An arginine on one of the target's helices marks this site, its positive charge lying beside a stretch of hydrophobic leucine and valine. The target is a DUF2267 domain-containing protein from Halobacteria, possibly just one domain of it, and the binder is a 78-residue minibinder. All structures and binding effects here are computed; none are measured.

Target: MERESILDGIQRRATFDSRWEAERAVLATLRTLGEYVSEKQVDKLATRLPPQFGDALTERSGRSPRSYSVDGFVVRVAQREGHDVSTTEALVHVRATLATLADLDLQVELAEVRKQLPEEFETLFGTQGLRAE

Starting binder: NKLKRRILKIELLLGLIIDDTNMIGLHIRDYKKILKEKGGASKKEKEEFIEKVKSNAAEIIKSAEAIIKILDKIEKDS

Predicted complex (target, then binder):
């Protein structure tokens, strides 16, 4: 899977001032997601990603998140994006990232990740971009 | 800090509305592409387009209603 395909997909779903901002959004989402998912499932998903994105996903694997709430997840993504990205914008970026990955043949891997997350995290996975219930 | 958490929830609900709005735009763009490239849409393609847009619109309504409920709570506690 190519880095450019992921960035193209997220930029179709959300507005960014530059491709650099789209890349930061993807990296922040993956770094944060890696804290919530088992090392086994992180490793499986990371092998399907471009090297830089796989590295971001594994960077914090094995750590416990500070909060299991979806709002805590989104706040953390906004902080990691930096550049005054709002909580509102970060939610859009997270959903766009996950939907893009699902469309690029990661539906099975994301379904396994989704099972490990609290139910309120369903709000991060739009029905249009996701395969499973 | 109850107020701070309620404002955060409103920010998240706004994000959901924006995402659903973006998805409606994408569905419209995709449907226009079908019309242009194929000279028309099949019955199934039209029905899928309508269903997808209605689904996003219904989610926008749910999110907007949730914002109002939070604002009512803020007002009541004021």
């Amino acid at each position: 899977m190519e880095r450019e395909s992921i960035l193209d997909g997220i930029q179709r779903r959300a507005t960014f001032d530059s491709r650099w901002e789209a890349e930061r959004a993807v990296l922040a989402t993956l770094r944060t997601l890696g804290e919530y998912v088992s090392e086994k499932q992180v490793d499986k998903l990371a092998t399907r990603l471009p090297p830089q994105f796989g590295d971001a996903l594994t960077e914090r694997s094995g750590r416990s998140p500070r909060s299991y709430s979806v709002d805590g997840f989104v706040v953390r993504v906004a902080q990691r994006e930096g550049h005054d990205v709002s909580t509102t914008e970060a939610l859009v970026h997270v959903r766009a990232t996950l939907a893009t990955l699902a469309d690029l043949d990661l539906q099975v891997e994301l379904a396994e990740v989704r099972k490990q997350l609290p139910e309120e995290f369903e709000t991060l996975f739009g029905t249009q971009g996701l395969r499973a219930e | 800090n109850k107020l701070k958490r309620r404002i955060l929830k409103i920010e998240l609900l706004l994000g959901l509305i924006i995402d659903d709005t973006n998805m409606i735009g994408l569905h419209i763009r995709d449907y226009k592409k079908i019309l242009k490239e194929k000279g028309g849409a099949s019955k199934k393609e039209k029905e899928e387009f309508i269903e997808k847009v209605k689904s996003n619109a219904a989610e926008i309504i749910k999110s907007a209603e949730a914002i109002i409920k939070i604002l009512d709570k803020i007002e009541k506690d004021s």

The binder's first helix lies across the site, with its D19 paired to that arginine, the target's R95. Each mutant is compared with the parent, the best design so far.

## Leucine 26

Is L to F at position 26 likely to make the binder stickier toward the target?

Prediction: No, likely far less sticky. The binder's L26 rests against target R12, whereas the mutant has no reliable placement. A rigid ring may fit the arginine less well than leucine does.

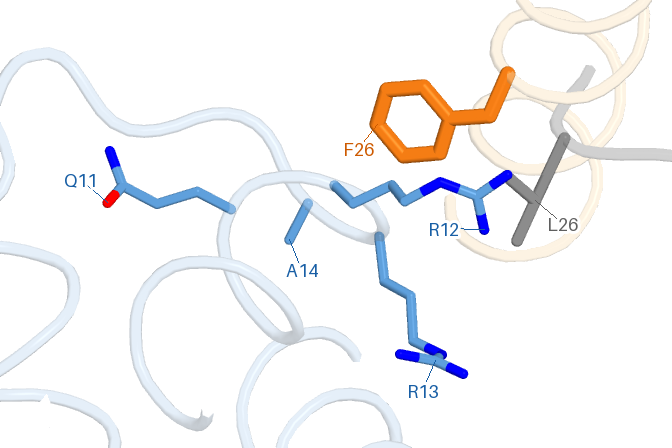
L to F at position 26 near target R12 and R13, with the old side chain gray, the new one orange and target residues blue. Here and below, any dashes link polar atoms that lie close in one sampled model; the discussion ignores those that don't recur across predictions.

## Histidine at 16

Does L to H at position 16 reduce the binder's affinity?

Prediction: Yes, it reduces it sharply. L16, in the first helix, nestles against target L91 and R95. With histidine the docking becomes uncertain, perhaps because a polar ring suits this greasy spot poorly.

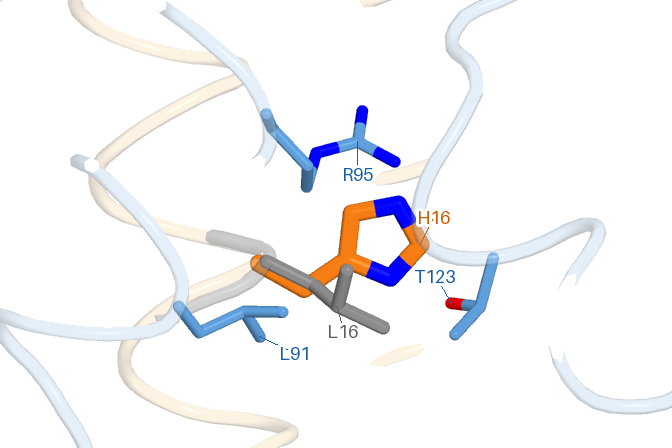
L to H at position 16, overlaid on the parent's pose, with target L91, R95 and T123.

## Phenylalanine at 16

Would L to F at position 16 make the binder better?

Prediction: Probably not; it looks far worse. Phenylalanine is hydrophobic, yet it too yields no dependable complex. Both rings fare badly, suggesting that the space by target L91 and R95 needs leucine's shape as well.

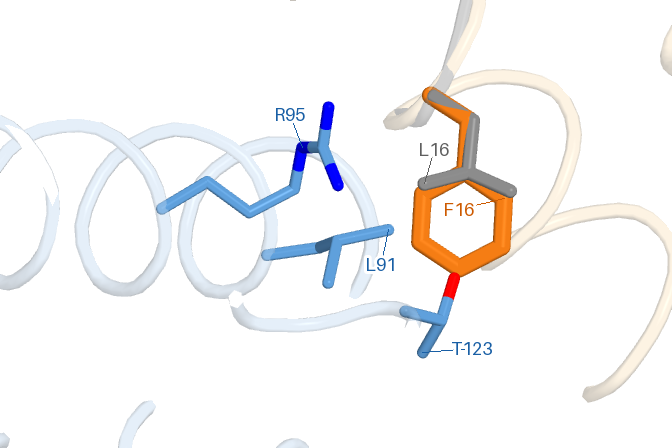
L to F at position 16, overlaid on the parent's pose, with target L91, R95 and T123.

## Serine 55

Is S to E at position 55 likely to make the binder stickier?

Prediction: No, likely much less sticky. S55, in the second helix, has no lasting contact with the target, yet the mutant cannot be placed with confidence. The contacts do not explain this.

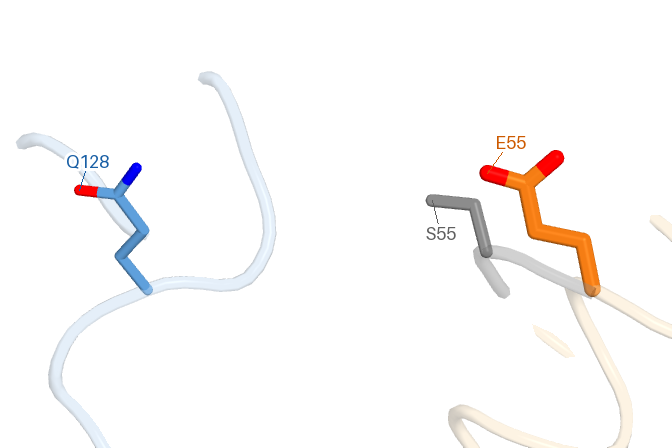
S to E at position 55, with target Q128.

## Phenylalanine at 11

Does E to F at position 11 reduce affinity?

Prediction: Yes, greatly. The binder's E11 lies against target T87 and hydrogen-bonds to T88 through a backbone contact. Phenylalanine has no polar group to offer these threonines, which may be why no clear binding arrangement emerges.

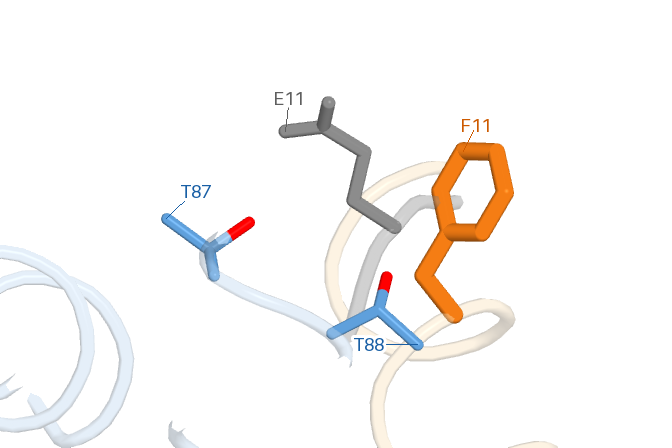
E to F at position 11, with target T87 and T88.

## Arginine 5

Would R to S at position 5 make the binder better?

Prediction: Probably not; it looks worse. Neither residue holds a steady contact from this early point in the first helix, and binder K9, L12 and L13 actually gain contact with target L130. Losing a positive charge near target D71 might matter, but the contacts leave the cause open.

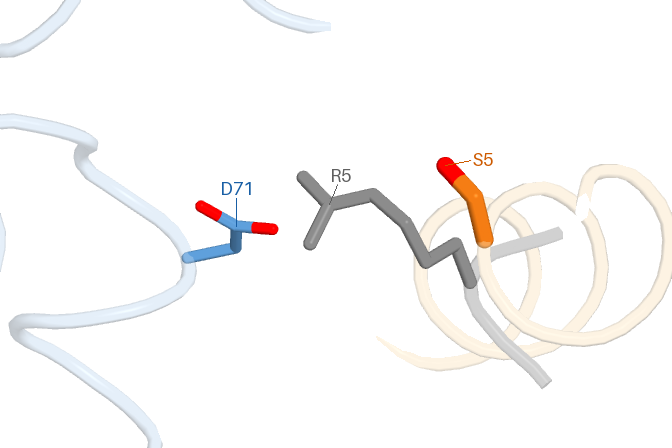
R to S at position 5, with target D71.

## Leucine at 11

Is E to L at position 11 likely to make the binder stickier?

Prediction: No, likely far less sticky. Leucine is smaller than phenylalanine but leaves the docking just as unresolved. Together, these mutants suggest that glutamate's polar end matters beside target T87 and T88.

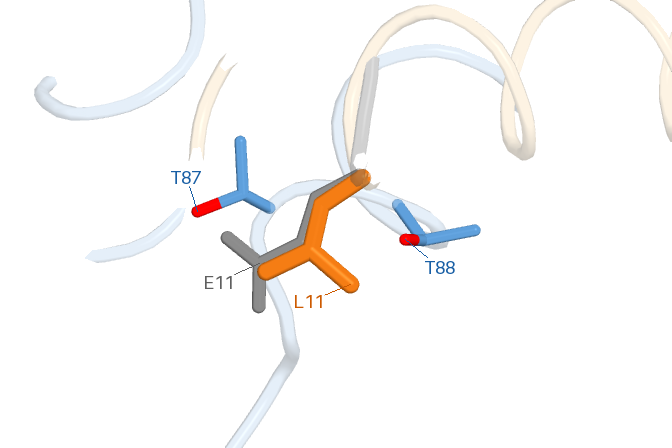
E to L at position 11, overlaid on the parent's pose, with target T87 and T88.

## Glutamate 65

Does E to K at position 65 reduce affinity?

Prediction: No, it raises it. This second-helix position makes no regular contact with the target before or after. Reversing the charge could help through long-range electrostatics or the binder's own fold, though the contacts give no explanation. This mutant becomes the parent.

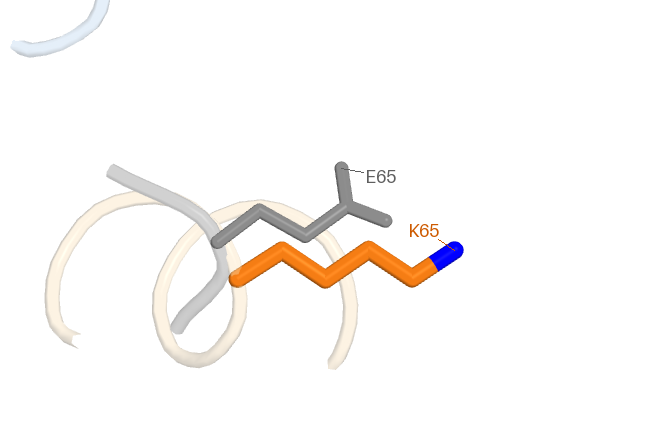
E to K at position 65, with no target residue near enough to draw.

## Aspartate at 59

Would E to D at position 59 make the binder better?

Prediction: Probably not; it looks about the same. From the second helix, E59 only grazes target T127, while D59 leans on R131. Binder L16 also gains target T123 and R131, and binder D20 forms a salt bridge with R131. These additions bring no net benefit, perhaps because the target's tail is mobile. E59 stays.

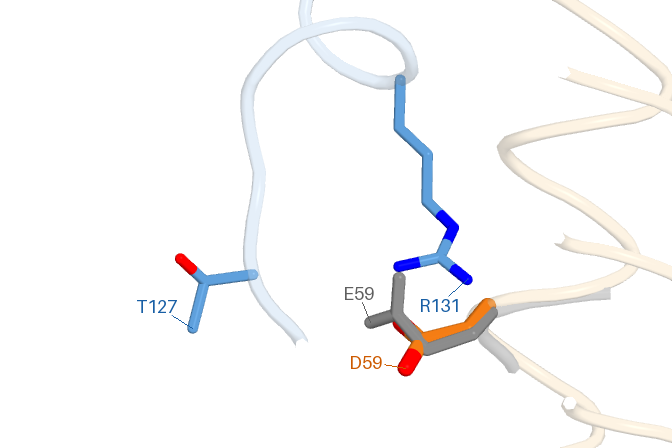
E to D at position 59, with target T127 and R131.

## Methionine 23

Is M to E at position 23 likely to make the binder stickier?

Prediction: No, likely much less sticky. M23 sits against target R13, and with glutamate the complex is no longer well defined. An acid might seem to suit an arginine, but it lands on the same helix face as the binder's D19 and D20, possibly crowding negative charges together.

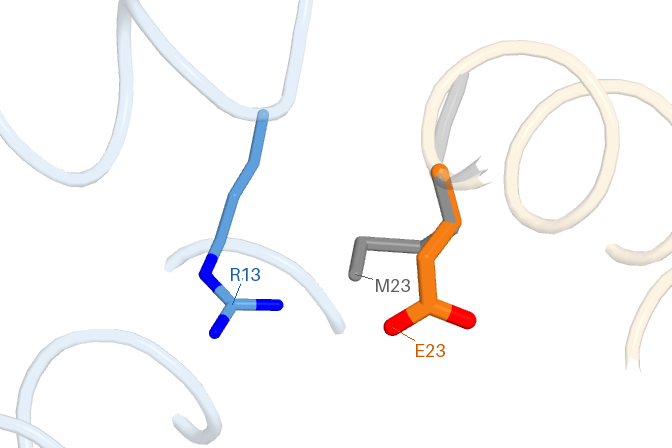
M to E at position 23, overlaid on the parent's pose, with target R13.

## Aspartate 19

Does D to S at position 19 reduce affinity?

Prediction: No, it raises it substantially. D19 touches target R95 and forms a salt bridge with it. S19 keeps the contact but makes a hydrogen bond, and the neighbouring D20 takes over the salt bridge. Binder L26 gains target R13, while binder D30 loses its pairing with R12.

A small, neutral side chain may let R95 settle between a hydrogen-bond partner and an acid, with less repulsion along the helix. This mutant, which also carries K65, becomes the parent.

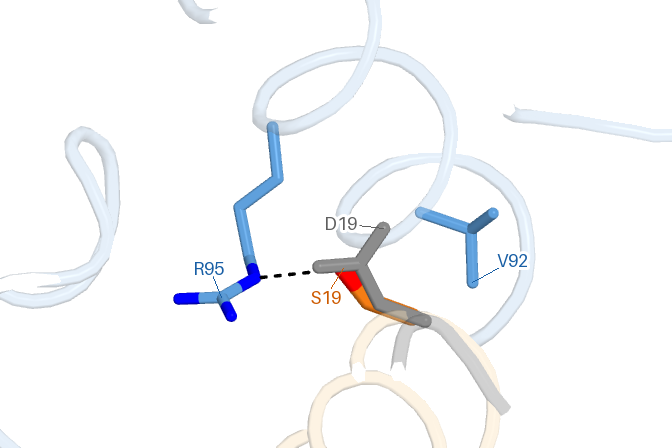
D to S at position 19, with target V92 and R95.

## Aspartate 20

Would D to E at position 20 make the binder better?

Prediction: Probably not; it looks essentially unchanged. Either acid forms the salt bridge with target R95, whose flexible side chain can presumably accommodate the extra length. D20 stays.

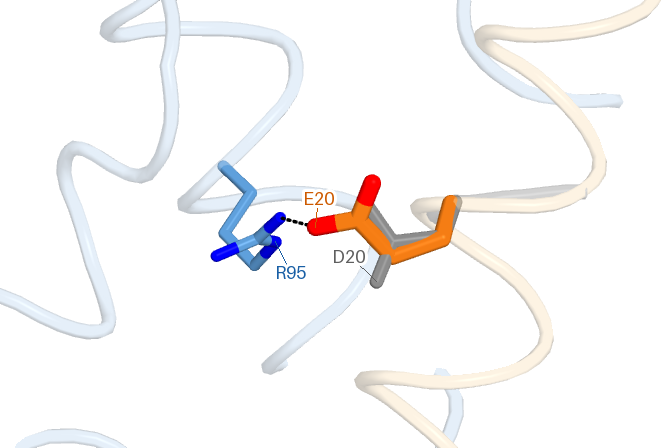
D to E at position 20, with target R95.

## Glutamine at 59

Is E to Q at position 59 likely to make the binder stickier?

Prediction: No, likely about the same. In this parent, E59 just brushes target G129, and Q59 has no persistent contact. Neither shortening this side chain nor neutralising it matters much, as fits a peripheral position. E59 is kept.

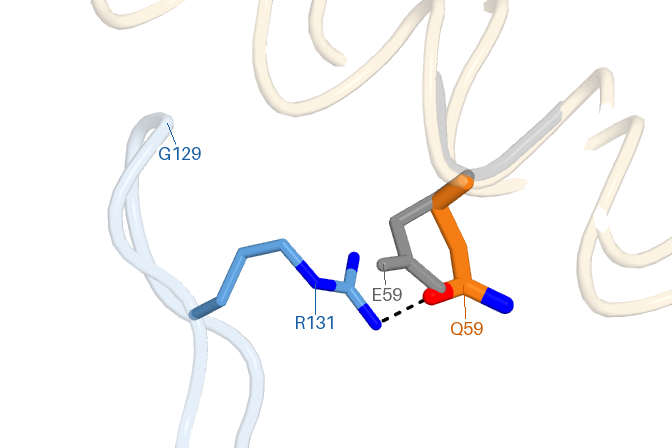
E to Q at position 59, with target G129 and R131.

## Lysine 73

Does K to L at position 73 reduce affinity?

Prediction: No, it leaves it roughly as is. K73, late in the second helix, has only a glancing contact with the target's terminal E133, which leucine gives up. The opposite charges apparently contribute little. The parent keeps K73.

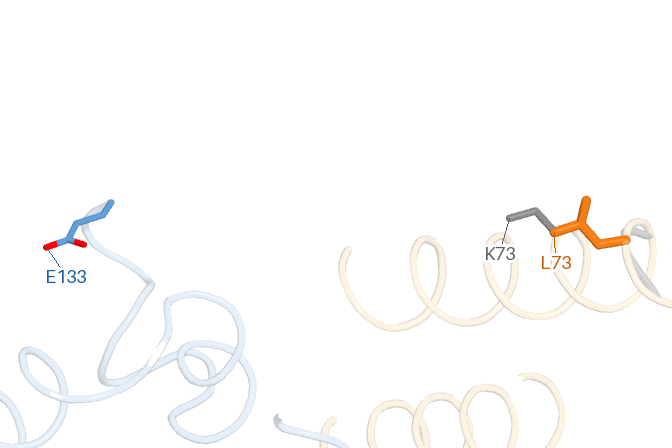
K to L at position 73, with target E133.

## Isoleucine 70

Would I to L at position 70 make the binder better?

Prediction: Probably not; it looks much the same. Both residues reach from the second helix to A132 in the target's tail. This contact seems to accept either branching pattern, and I70 remains.

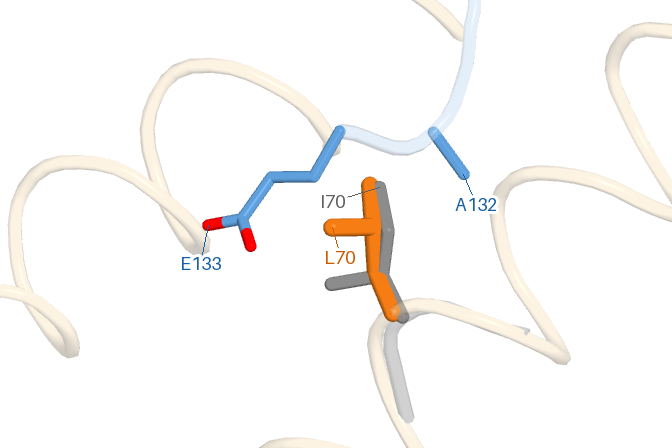
I to L at position 70, with target A132 and E133.

## Arginine 29

Is R to Y at position 29 likely to make the binder stickier?

Prediction: No, likely little changed. The binder's R29 hydrogen-bonds to the backbone of target R12, while tyrosine finds no stable partner. The bond may be worth little, or its loss may be offset by removing a positive charge near R12. R29 stays.

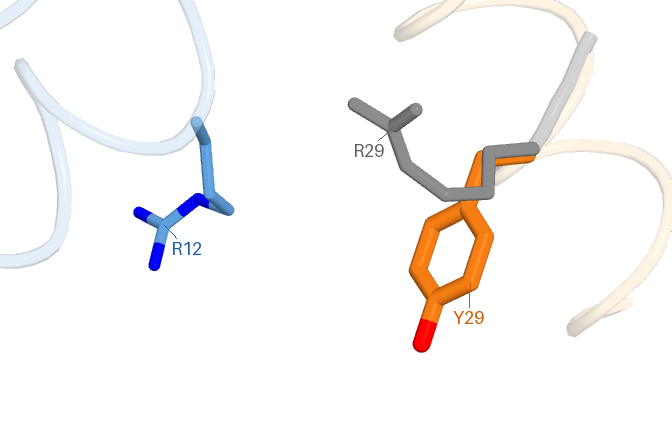
R to Y at position 29, with target R12.

## Glycine 15

Does G to A at position 15 reduce affinity?

Prediction: Yes, severely. G15 lightly touches target T88, L91 and V92, and with alanine no trustworthy docking is found. Although alanine usually stabilises helices, the first helix probably passes too close to the target here to admit even a methyl group.

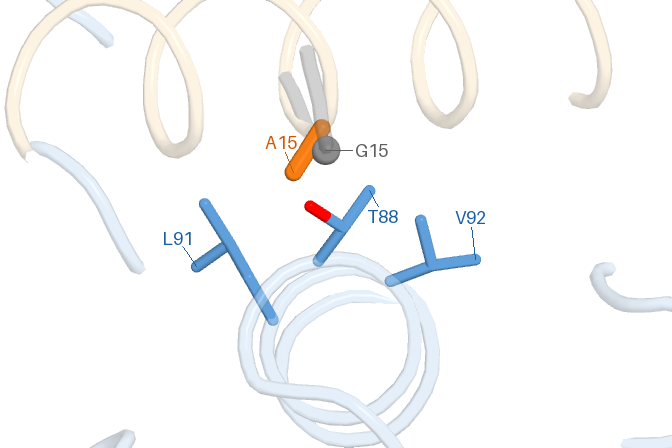
G to A at position 15, with target T88, L91 and V92.

## Methionine 23, beside serine 19

Would M to E at position 23 make the binder better, now that the parent has S19?

Prediction: Probably not; it looks about the same. E23 trades methionine's contact with target R13 for a salt bridge to R95. The same mutation is very costly in the earlier parent, which differs only in having D19. That fits the idea of crowded acids, with serine making room for another negative charge. M23 is retained.

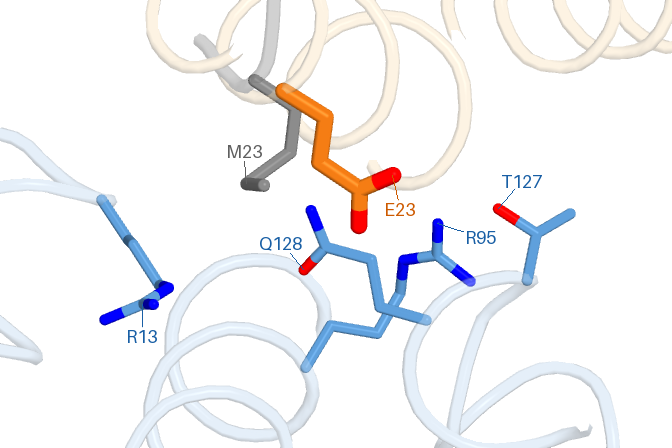
M to E at position 23, with target R13, R95, T127 and Q128.

## What the target wants

The best design carries E to K at position 65 and D to S at position 19. It is predicted to bind far better than the starting binder, with a confidently modelled interface.

Final binder: NKLKRRILKIELLLGLIISDTNMIGLHIRDYKKILKEKGGASKKEKEEFIEKVKSNAAEIIKSAKAIIKILDKIEKDS

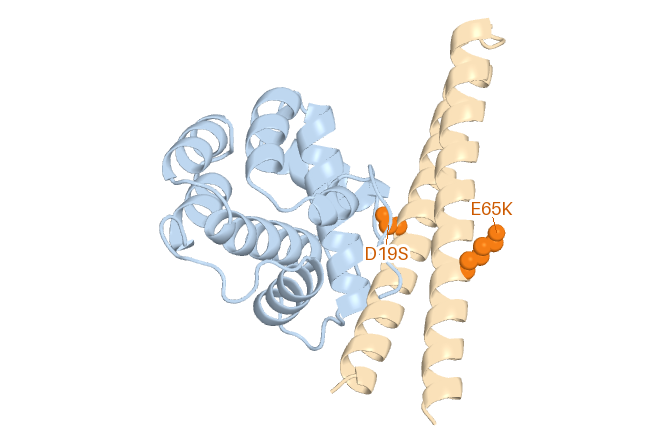
The whole final complex, with the target pale blue, the binder pale orange and the side chains that differ from the start as orange spheres.

The predictions favor a first helix with a snug hydrophobic face. Binder L8 and L12 cover target D71, V74, V75 and L91, while L14 and I18 meet T88 and V92; these contacts are modelled but not probed by mutation. Position 15 favors glycine, position 16 leucine against target L91 and R95, and position 26 leucine against R12 and R13.

Among polar contacts, the predictions favor glutamate at 11 for target T87 and T88, and serine at 19 with either acid at 20 for R95. Away from the interface, they prefer lysine to glutamate at 65. Positions 29, 59, 70 and 73 tolerate the substitutions tried.

They argue against rings at 16 or 26, hydrophobic residues at 11, even alanine at 15, and acids at 19, 20 and 23 together. Serine at 5 and glutamate at 55 are also disfavored, although the original residues there make no steady contact with the target.